# Mutating a minibinder against a Kutzneria helix-turn-helix protein

The target was a helix-turn-helix domain protein from Kutzneria.

Target sequence: MHESRDTESATFGALADPSRRAVLRLLSEHPELTASQIAAGFHHIGRTAVSTHLRILREAGLVQERRQGRFRLYSLRTRPVEEAVTVLSRLVTTHRHQPHHRVEQPIRLTGG

Starting binder sequence: SKSLEEMSKEERRELIKANREGFGVLLDLLYTRASVEKRAAEEAGDEERAEELEEIAEEAVELRKLLAEVSEEEFVEREEEYVKAQQ

Here is the predicted structure of the unmutated complex.
Amino acid sequence: MHESRDTESATFGALADPSRRAVLRLLSEHPELTASQIAAGFHHIGRTAVSTHLRILREAGLVQERRQGRFRLYSLRTRPVEEAVTVLSRLVTTHRHQPHHRVEQPIRLTGG
Amino acid sequence: SKSLEEMSKEERRELIKANREGFGVLLDLLYTRASVEKRAAEEAGDEERAEELEEIAEEAVELRKLLAEVSEEEFVEREEEYVKAQQ
């Protein structure tokens, strides 16, 4: 199954741009924001550039969009973040002698 | 498109270096998101959920430290091994 490698590549490609990383950081600080609110958070990035970044992030699965009335609200998709962190945990702990307990199940931000 | 086998060693190192940086970004996002959600859970009186979120935030911090301790060369080897195990 090569889904995780392809997903990881697409995710990290979207993360290569510093402005896209800044947009993600802003979204991680809030439940949801409009594109205008995101643009207002950056004095050097225009509204059109923010829209382009949001499209790329949405296509990479890192950002989701929903409508509330006339507004489009953007939020961080947590599942790809949780999945990537699970992969990372395996990468950094496979060569360590760790007698202490760790979180052994996938990290879930959207509690149930 | 160009496969990992067709890439030069330098191209592969830059890709894996970018992936390592990407994991760091994702850990920072996880930490921030969990911290915000923990604060919201505390305000709602949901102490059990707040504890779960604190544990998630602490895990993100620990993984961030472990990631910094693994050299780029060692990270390259571990990522390649992980990808092969998936096939």
């Amino acid at each position: 199954m090569h889904e995780s490698r392809d997903t990881e590549s697409a995710t990290f490609g979207a993360l290569a741009d510093p402005s896209r990383r800044a947009v993600l950081r802003l979204l991680s600080e809030h439940p949801e924001l409009t594109a205008s609110q995101i643009a207002a958070g950056f004095h050097h990035i225009g509204r059109t550039a923010v829209s382009t970044h949001l499209r790329i992030l949405r296509e990479a699965g890192l950002v989701q969009e929903r409508r509330q009335g006339r507004f489009r609200l953007y939020s961080l998709r947590t599942r790809p973040v949780e999945e990537a962190v699970t992969v990372l945990s395996r990468l950094v702990t496979t060569h360590r002698h760790q007698p202490h307990h760790r979180v052994e199940q996938p990290i879930r931000l959207t509690g149930g | 498109s160009k496969s990992l086998e067709e890439m030069s060693k330098e191209e592969r190192r830059e890709l894996i270096k970018a992936n390592r940086e990407g994991f760091g970004v994702l850990l920072d996002l996880l930490y921030t998101r969990a911290s915000v959600e923990k604060r919201a859970a505390e305000e709602a009186g949901d102490e059990e959920r707040a504890e779960e979120l604190e544990e998630i935030a602490e895990e993100a911090v620990e993984l961030r430290k472990l990631l910094a301790e693994v050299s780029e060369e060692e990270f390259v080897e571990r990522e390649e091994e992980y990808v092969k195990a998936q096939q």

All structures and binding outcomes below were computed predictions rather than measurements.

## Round 1: E59D+L63T

In the binder's second helix, Glu59 grazed the target around Ser89, and Leu63 packed against that serine. With E59D+L63T, predicted binding went down, so the starting design remained the template, the best design so far.

Asp59 made no steady contact, while Thr63 still reached Ser89. The binder shifted, drawing its Phe23 and Leu26 away from target Phe12. The shorter side chains may have supported the original placement less well.

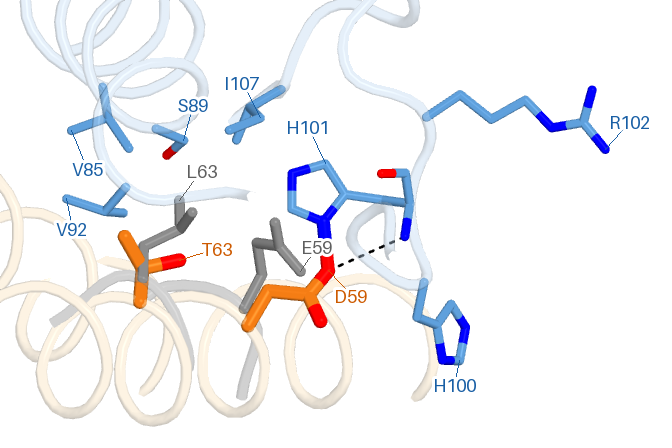
E59D+L63T near target Ser89 and Val92, with old side chains in gray, new ones in orange and target residues in blue. These views use one predicted model apiece and draw its polar contacts as dashes; some don't hold up in repeat predictions, and the text doesn't count them.

## Round 2: F23Q+R49Q

Phe23, in the binder's first helix, lay against target Phe12, Leu88 and Leu91; Arg49, in the second, hydrogen-bonded to the backbone of target Leu109. In silico, F23Q+R49Q lowered affinity sharply.

Gln23 lost Leu91, Gln49 had no lasting partner, and the binder moved. A polar amide probably suited the hydrophobic patch poorly, although the missing hydrogen bond could also have mattered.

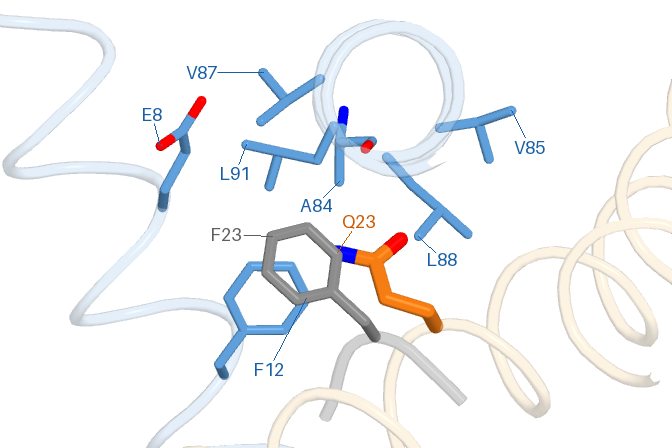
F23Q beside target Phe12, Leu88 and Leu91.

## Round 3: F23L+E74Q

This pair changed the same ring and the binder's third-helix Glu74, which only brushed target His95. The mutant was predicted to bind more weakly than the template.

The binder shifted, Leu23 kept only target Leu88, and Gln74 made no steady contact. Leucine is hydrophobic, but apparently could not span the patch as the broader ring had.

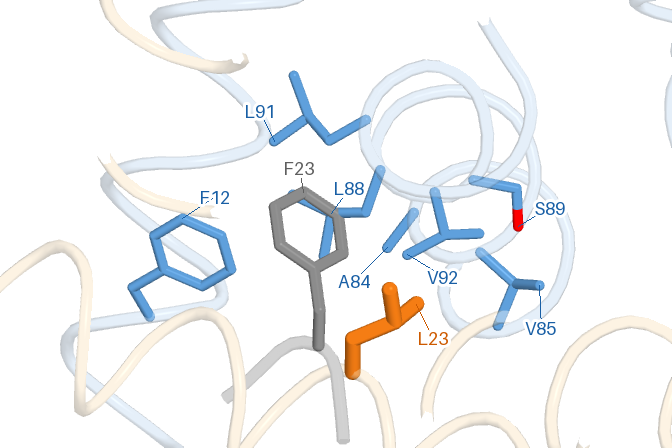
F23L with target Phe12, Leu88 and Leu91.

## Round 4: A34E+Y82Q

The binder's Ala34, in helix 1, barely reached target Leu109, while Tyr82, in helix 3, rested on target Val87 and Leu91. Modelled binding fell with A34E+Y82Q.

Gln82 lost Val87, Glu34 sat near the like-charged target Glu82, and the binder was displaced. Charge repulsion, reduced packing or both could have been responsible.

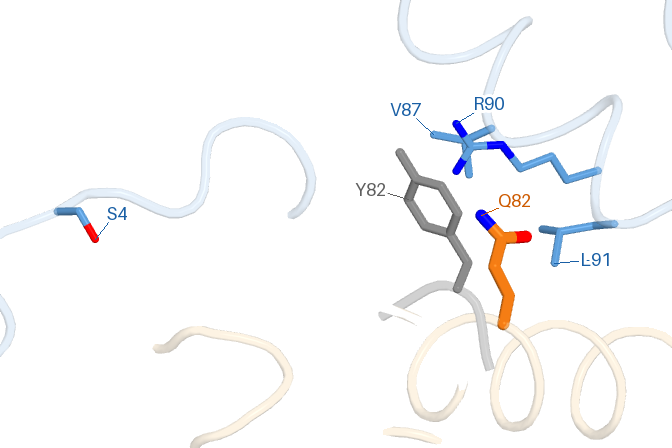
Y82Q near target Val87 and Leu91.

## Round 5: L27F+E62Y

Leu27, in the binder's first helix, packed on target Val85 and Leu88, whereas Glu62, in the second, had no steady target contact. Computed affinity dropped steeply with L27F+E62Y.

Phe27 kept both partners and Tyr62 found none, but binder Leu26 lost target Phe12. The ring at 27 may have crowded its neighbours, though the contacts hardly explained so large a drop.

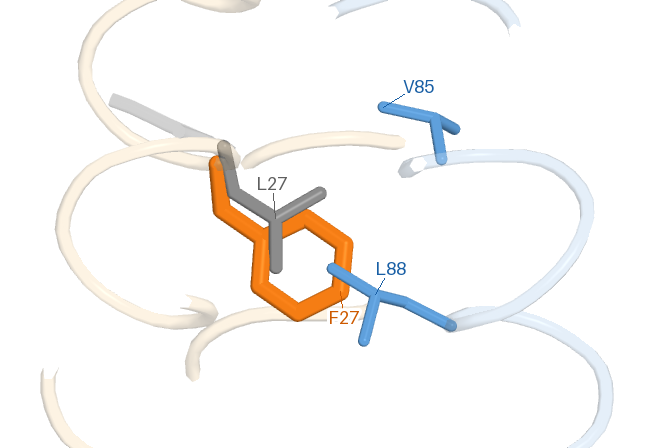
L27F against target Val85 and Leu88.

## Round 6: V25I+E59R

The binder's first-helix Val25 touched target Arg21, and Glu59 skimmed target Ser89. The V25I+E59R mutant was expected to bind about as strongly as the template and was not kept.

Ile25 retained Arg21 and Arg59 hydrogen-bonded to Ser89, while binder Leu29 lost target Leu76. The new bond brought no net gain, perhaps because exposed polar groups bond equally well to water.

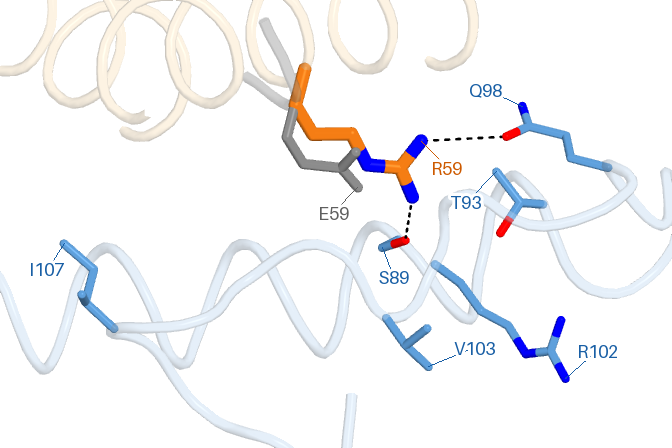
E59R near target Ser89 and Arg102.

## Round 7: F23M+D28N

The binder's Phe23, on its three-residue hydrophobic patch, was mutated along with Asp28, which had no steady target contact. Predicted binding went down markedly.

Met23 held only target Leu88, and Asn28 remained unengaged. A flexible chain seemed another poor substitute for a ring, though removing the charge at 28 might have added to the loss.

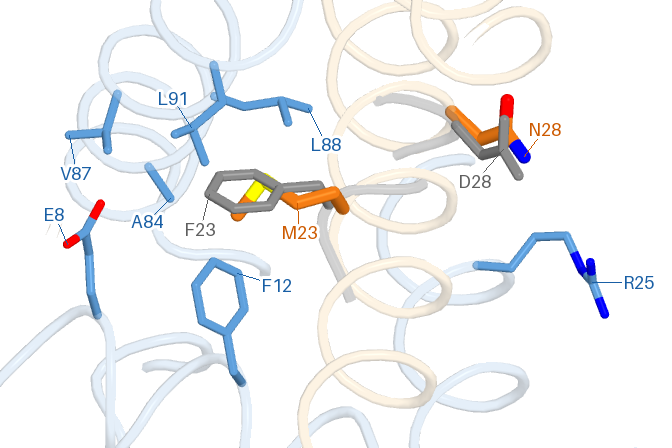
F23M+D28N with target Phe12, Arg25, Leu88 and Leu91.

## Round 8: F23Y+E73D

Here the mutation of binder Phe23 was paired with one at Glu73, a third-helix residue without a steady target partner. In silico, F23Y+E73D raised affinity, and this design became the template.

Tyr23 preserved the contacts with target Phe12, Leu88 and Leu91 and added Ala84. Asp73 made no lasting contact, so the slightly longer aromatic side chain was the likelier cause, although it was never tested alone.

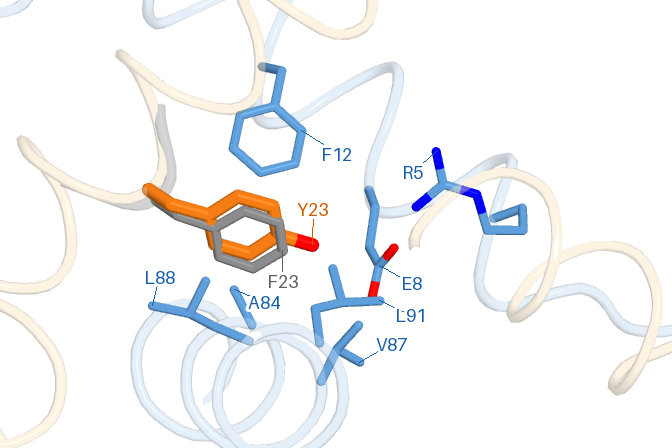
F23Y among target Phe12, Ala84, Leu88 and Leu91.

## Round 9: L27V+L29F

In the binder's first helix, Leu27 contacted target Val85 and Leu88, and Leu29 lay on target Leu24 and Leu76. The mutant was predicted to bind far more weakly than the template.

Val27 no longer reached Leu88, and Phe29 traded Leu24 for target Ser28 and Val81. Binder Leu26 and Thr32 also lost contacts. Shrinking one side chain while enlarging another probably upset the fit of this helix.

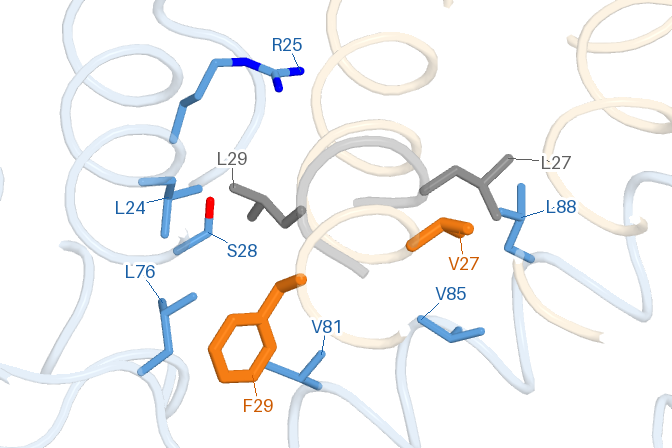
L27V+L29F facing target Leu24, Leu76, Val85 and Leu88.

## Round 10: E21Q+R33L

Glu21, in binder helix 1, grazed target Arg21. Further along, Arg33 hydrogen-bonded to the backbone of target Ser28 and His30 and packed on Thr78 and Leu109. Modelled binding declined with E21Q+R33L.

Gln21 remained marginal. Leu33 packed on target Ser28, Leu76 and Leu109, but its side chain could donate no hydrogen bonds, a plausible source of the decline.

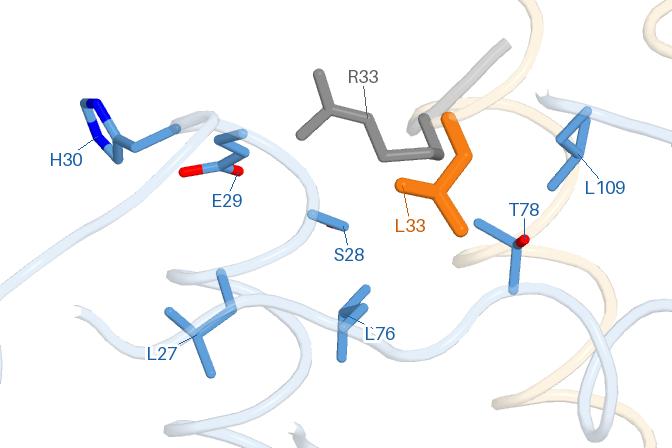
R33L near target Ser28, His30 and Leu76.

## Round 11: R33Y+R78Y

Binder Arg33 was changed together with third-helix Arg78, which packed on target Leu91 and hydrogen-bonded to its backbone. Computed affinity was lower with R33Y+R78Y.

Both tyrosines packed against the target, but neither reproduced the backbone bonds, and binder Phe75 lost target Leu88 and Leu91. Arginine's reach and multiple donors appeared better suited to at least one of these sites.

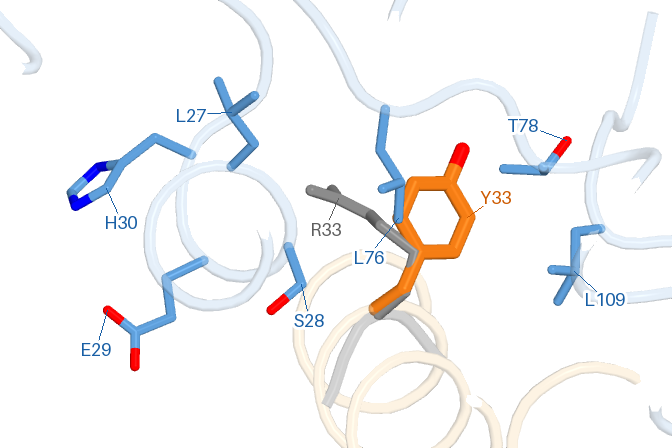
R33Y near target Ser28, His30, Thr78 and Leu109.

## Round 12: L27I+L66Q

The binder's Leu27 sat on target Val85 and Leu88, and its second-helix Leu66 on target Val92. Predicted binding roughly matched that of the template, which was retained.

Ile27 kept Leu88 but lost Val85, Gln66 still touched Val92, and binder Leu67 gained Leu88. Position 27 seemed to tolerate an isomer of leucine, and position 66 a polar residue of similar length.

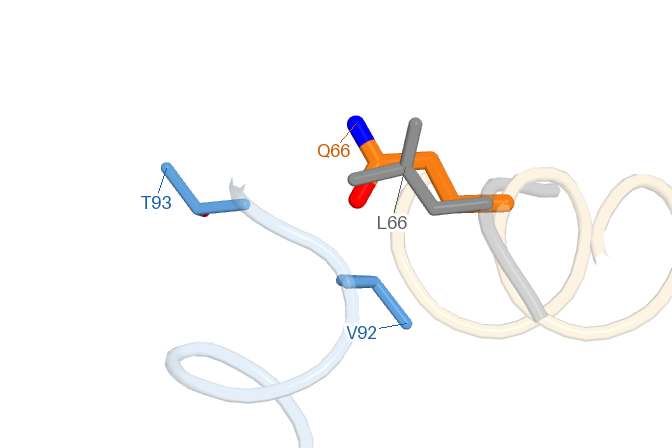
L66Q beside target Val92 and Thr93.

## Round 13: G22L+T32N

In the binder's first helix, Gly22 scarcely touched target Phe12 and Leu15, while Thr32 packed on target Ser28 and Glu29. Predicted binding went up with G22L+T32N, and both mutations joined the template.

Leu22 packed on target Phe12, Leu15 and Arg21, presumably filling space that glycine had left empty; leucine also favors helices more than glycine does. Asn32 added a hydrogen bond to Ser28, and binder Asp28 formed a salt bridge with target Arg25, while contacts with target Ile107 disappeared. Either mutation could have driven the gain.

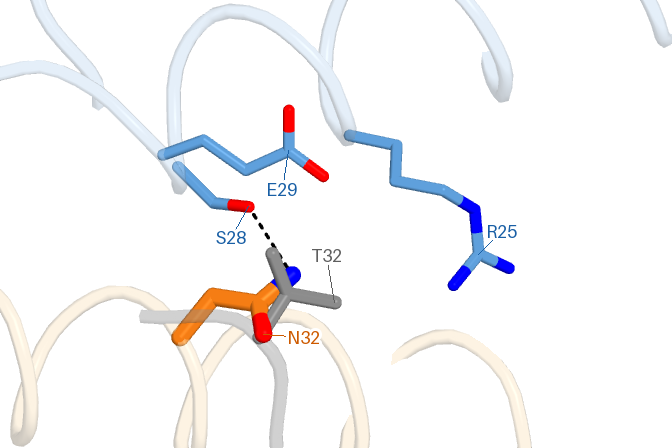
T32N with target Arg25, Ser28 and Glu29.

## Round 14: V25Y+V70H

Binder Val25 touched target Arg21, and Val70, in the loop after helix 2, touched target Val92. In silico, V25Y+V70H reduced affinity.

Tyr25 added target Leu15, Arg25 and a hydrogen bond to the Arg21 backbone, but His70 lost Val92. The binder shifted, and its Asn19 and Tyr23 left target Phe12. The new contacts apparently did not repay the loss of established ones.

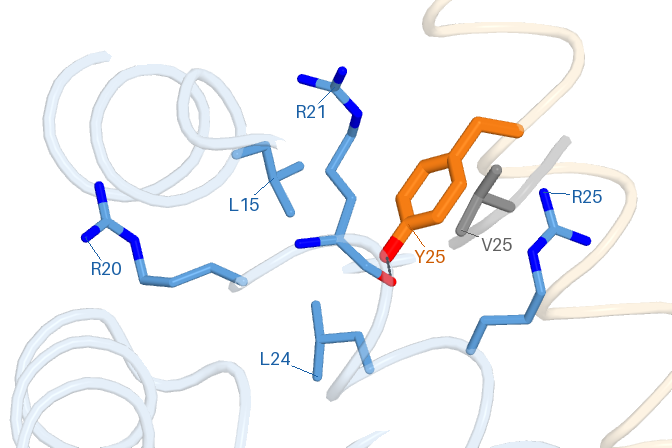
V25Y near target Leu15, Arg21 and Arg25.

## Round 15: L29F+L66A

The binder's Leu29 now nestled among target Leu24, Arg25, Ser28 and Val81, and Leu66 still met Val92. The mutant was expected to bind much more weakly than the template.

Ala66 kept its contact. Phe29 exchanged Leu24 and Arg25 for target Leu76 and Thr78, and the binder moved, pulling Leu22 and Tyr23 off target Phe12. Together with round 9, this suggested that a ring was too bulky at 29, though neither round isolated it.

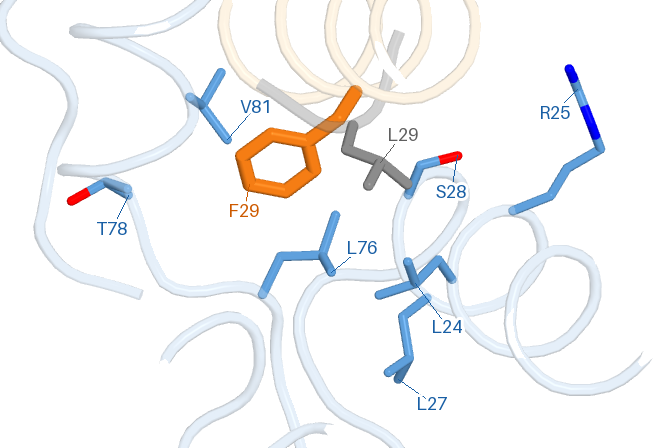
L29F among target Leu24, Ser28, Leu76 and Val81.

## Round 16: E69R+V70L

Glu69, at the end of binder helix 2, had no steady partner, and the adjacent Val70 packed on target Val92. Modelled binding stayed about level, leaving the template unchanged.

Arg69 was equally unengaged. Leu70, unlike the earlier histidine, kept Val92, suggesting that either aliphatic side chain could serve there.

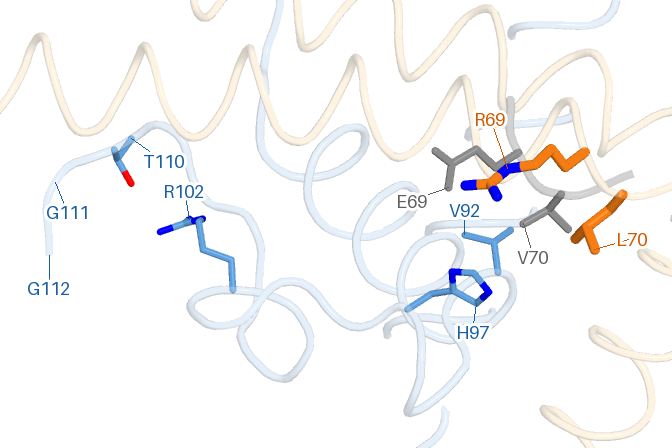
E69R+V70L near target Val92.

## Round 17: D28E+E52R

Binder Asp28 formed a salt bridge with target Arg25, while Glu52, in helix 2, had no lasting target contact. Computed affinity was essentially unaltered by D28E+E52R, and the pair was not adopted.

Glu28 preserved the bridge, and Arg52 merely brushed target Gly111. The flexible arginine on the target could apparently accommodate either acid.

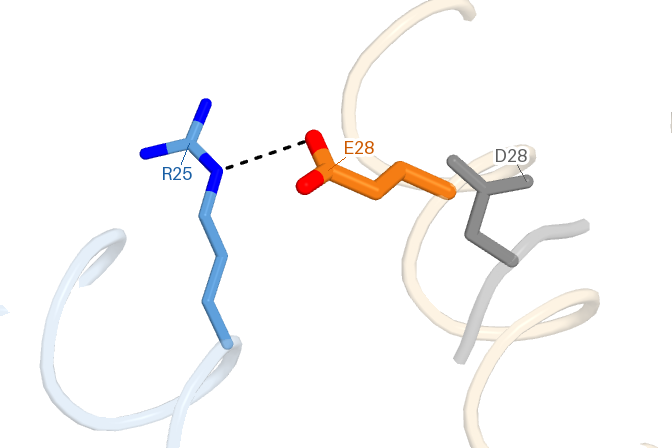
D28E beside target Arg25.

## The final design and what the target favored

The best design came from round 13 and carried G22L+F23Y+T32N+E73D. It was predicted to bind far more strongly than the starting design, with a confidently modelled interface.

Final binder sequence: SKSLEEMSKEERRELIKANRELYGVLLDLLYNRASVEKRAAEEAGDEERAEELEEIAEEAVELRKLLAEVSEDEFVEREEEYVKAQQ

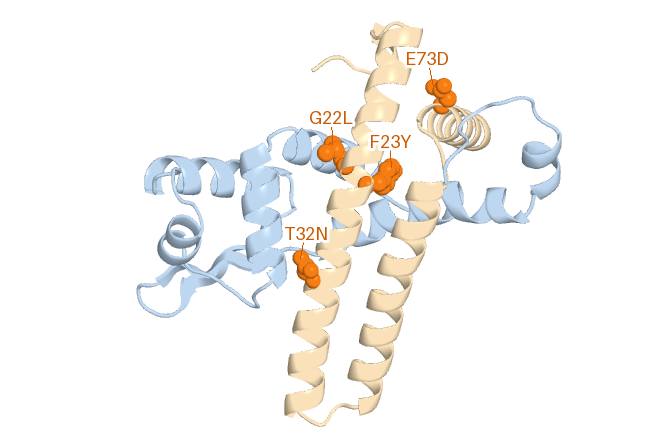
The whole final complex, with the target in pale blue, the binder in pale orange and the side chains that differ from the start as orange spheres.

The predictions favored a closely fitted hydrophobic face on the binder's first helix. Leu22, an aromatic residue at 23 and Leu26 covered target Phe12 and its surroundings, with tyrosine the best residue tried at 23. Position 27 suited leucine or isoleucine against target Leu88, and position 29 suited leucine against target Leu24 and Val81. From the other helices and the loop, Phe75, Tyr82 and an aliphatic residue at 70 extended the packing over target Val87, Leu88, Leu91 and Val92.

Around this core, the models favored specific polar partners: an acid at 28 for target Arg25, asparagine at 32 for target Ser28, and arginines at 33 and 78 for the target backbone.

Because mutations came in pairs, each preference remained an inference. The predictions argued against nonaromatic residues at 23, rings at 27 or 29, an acid at 34 and the loss of backbone-bonding arginines. Above all, they disfavored added contacts that came at the price of pulling the first helix off target Phe12.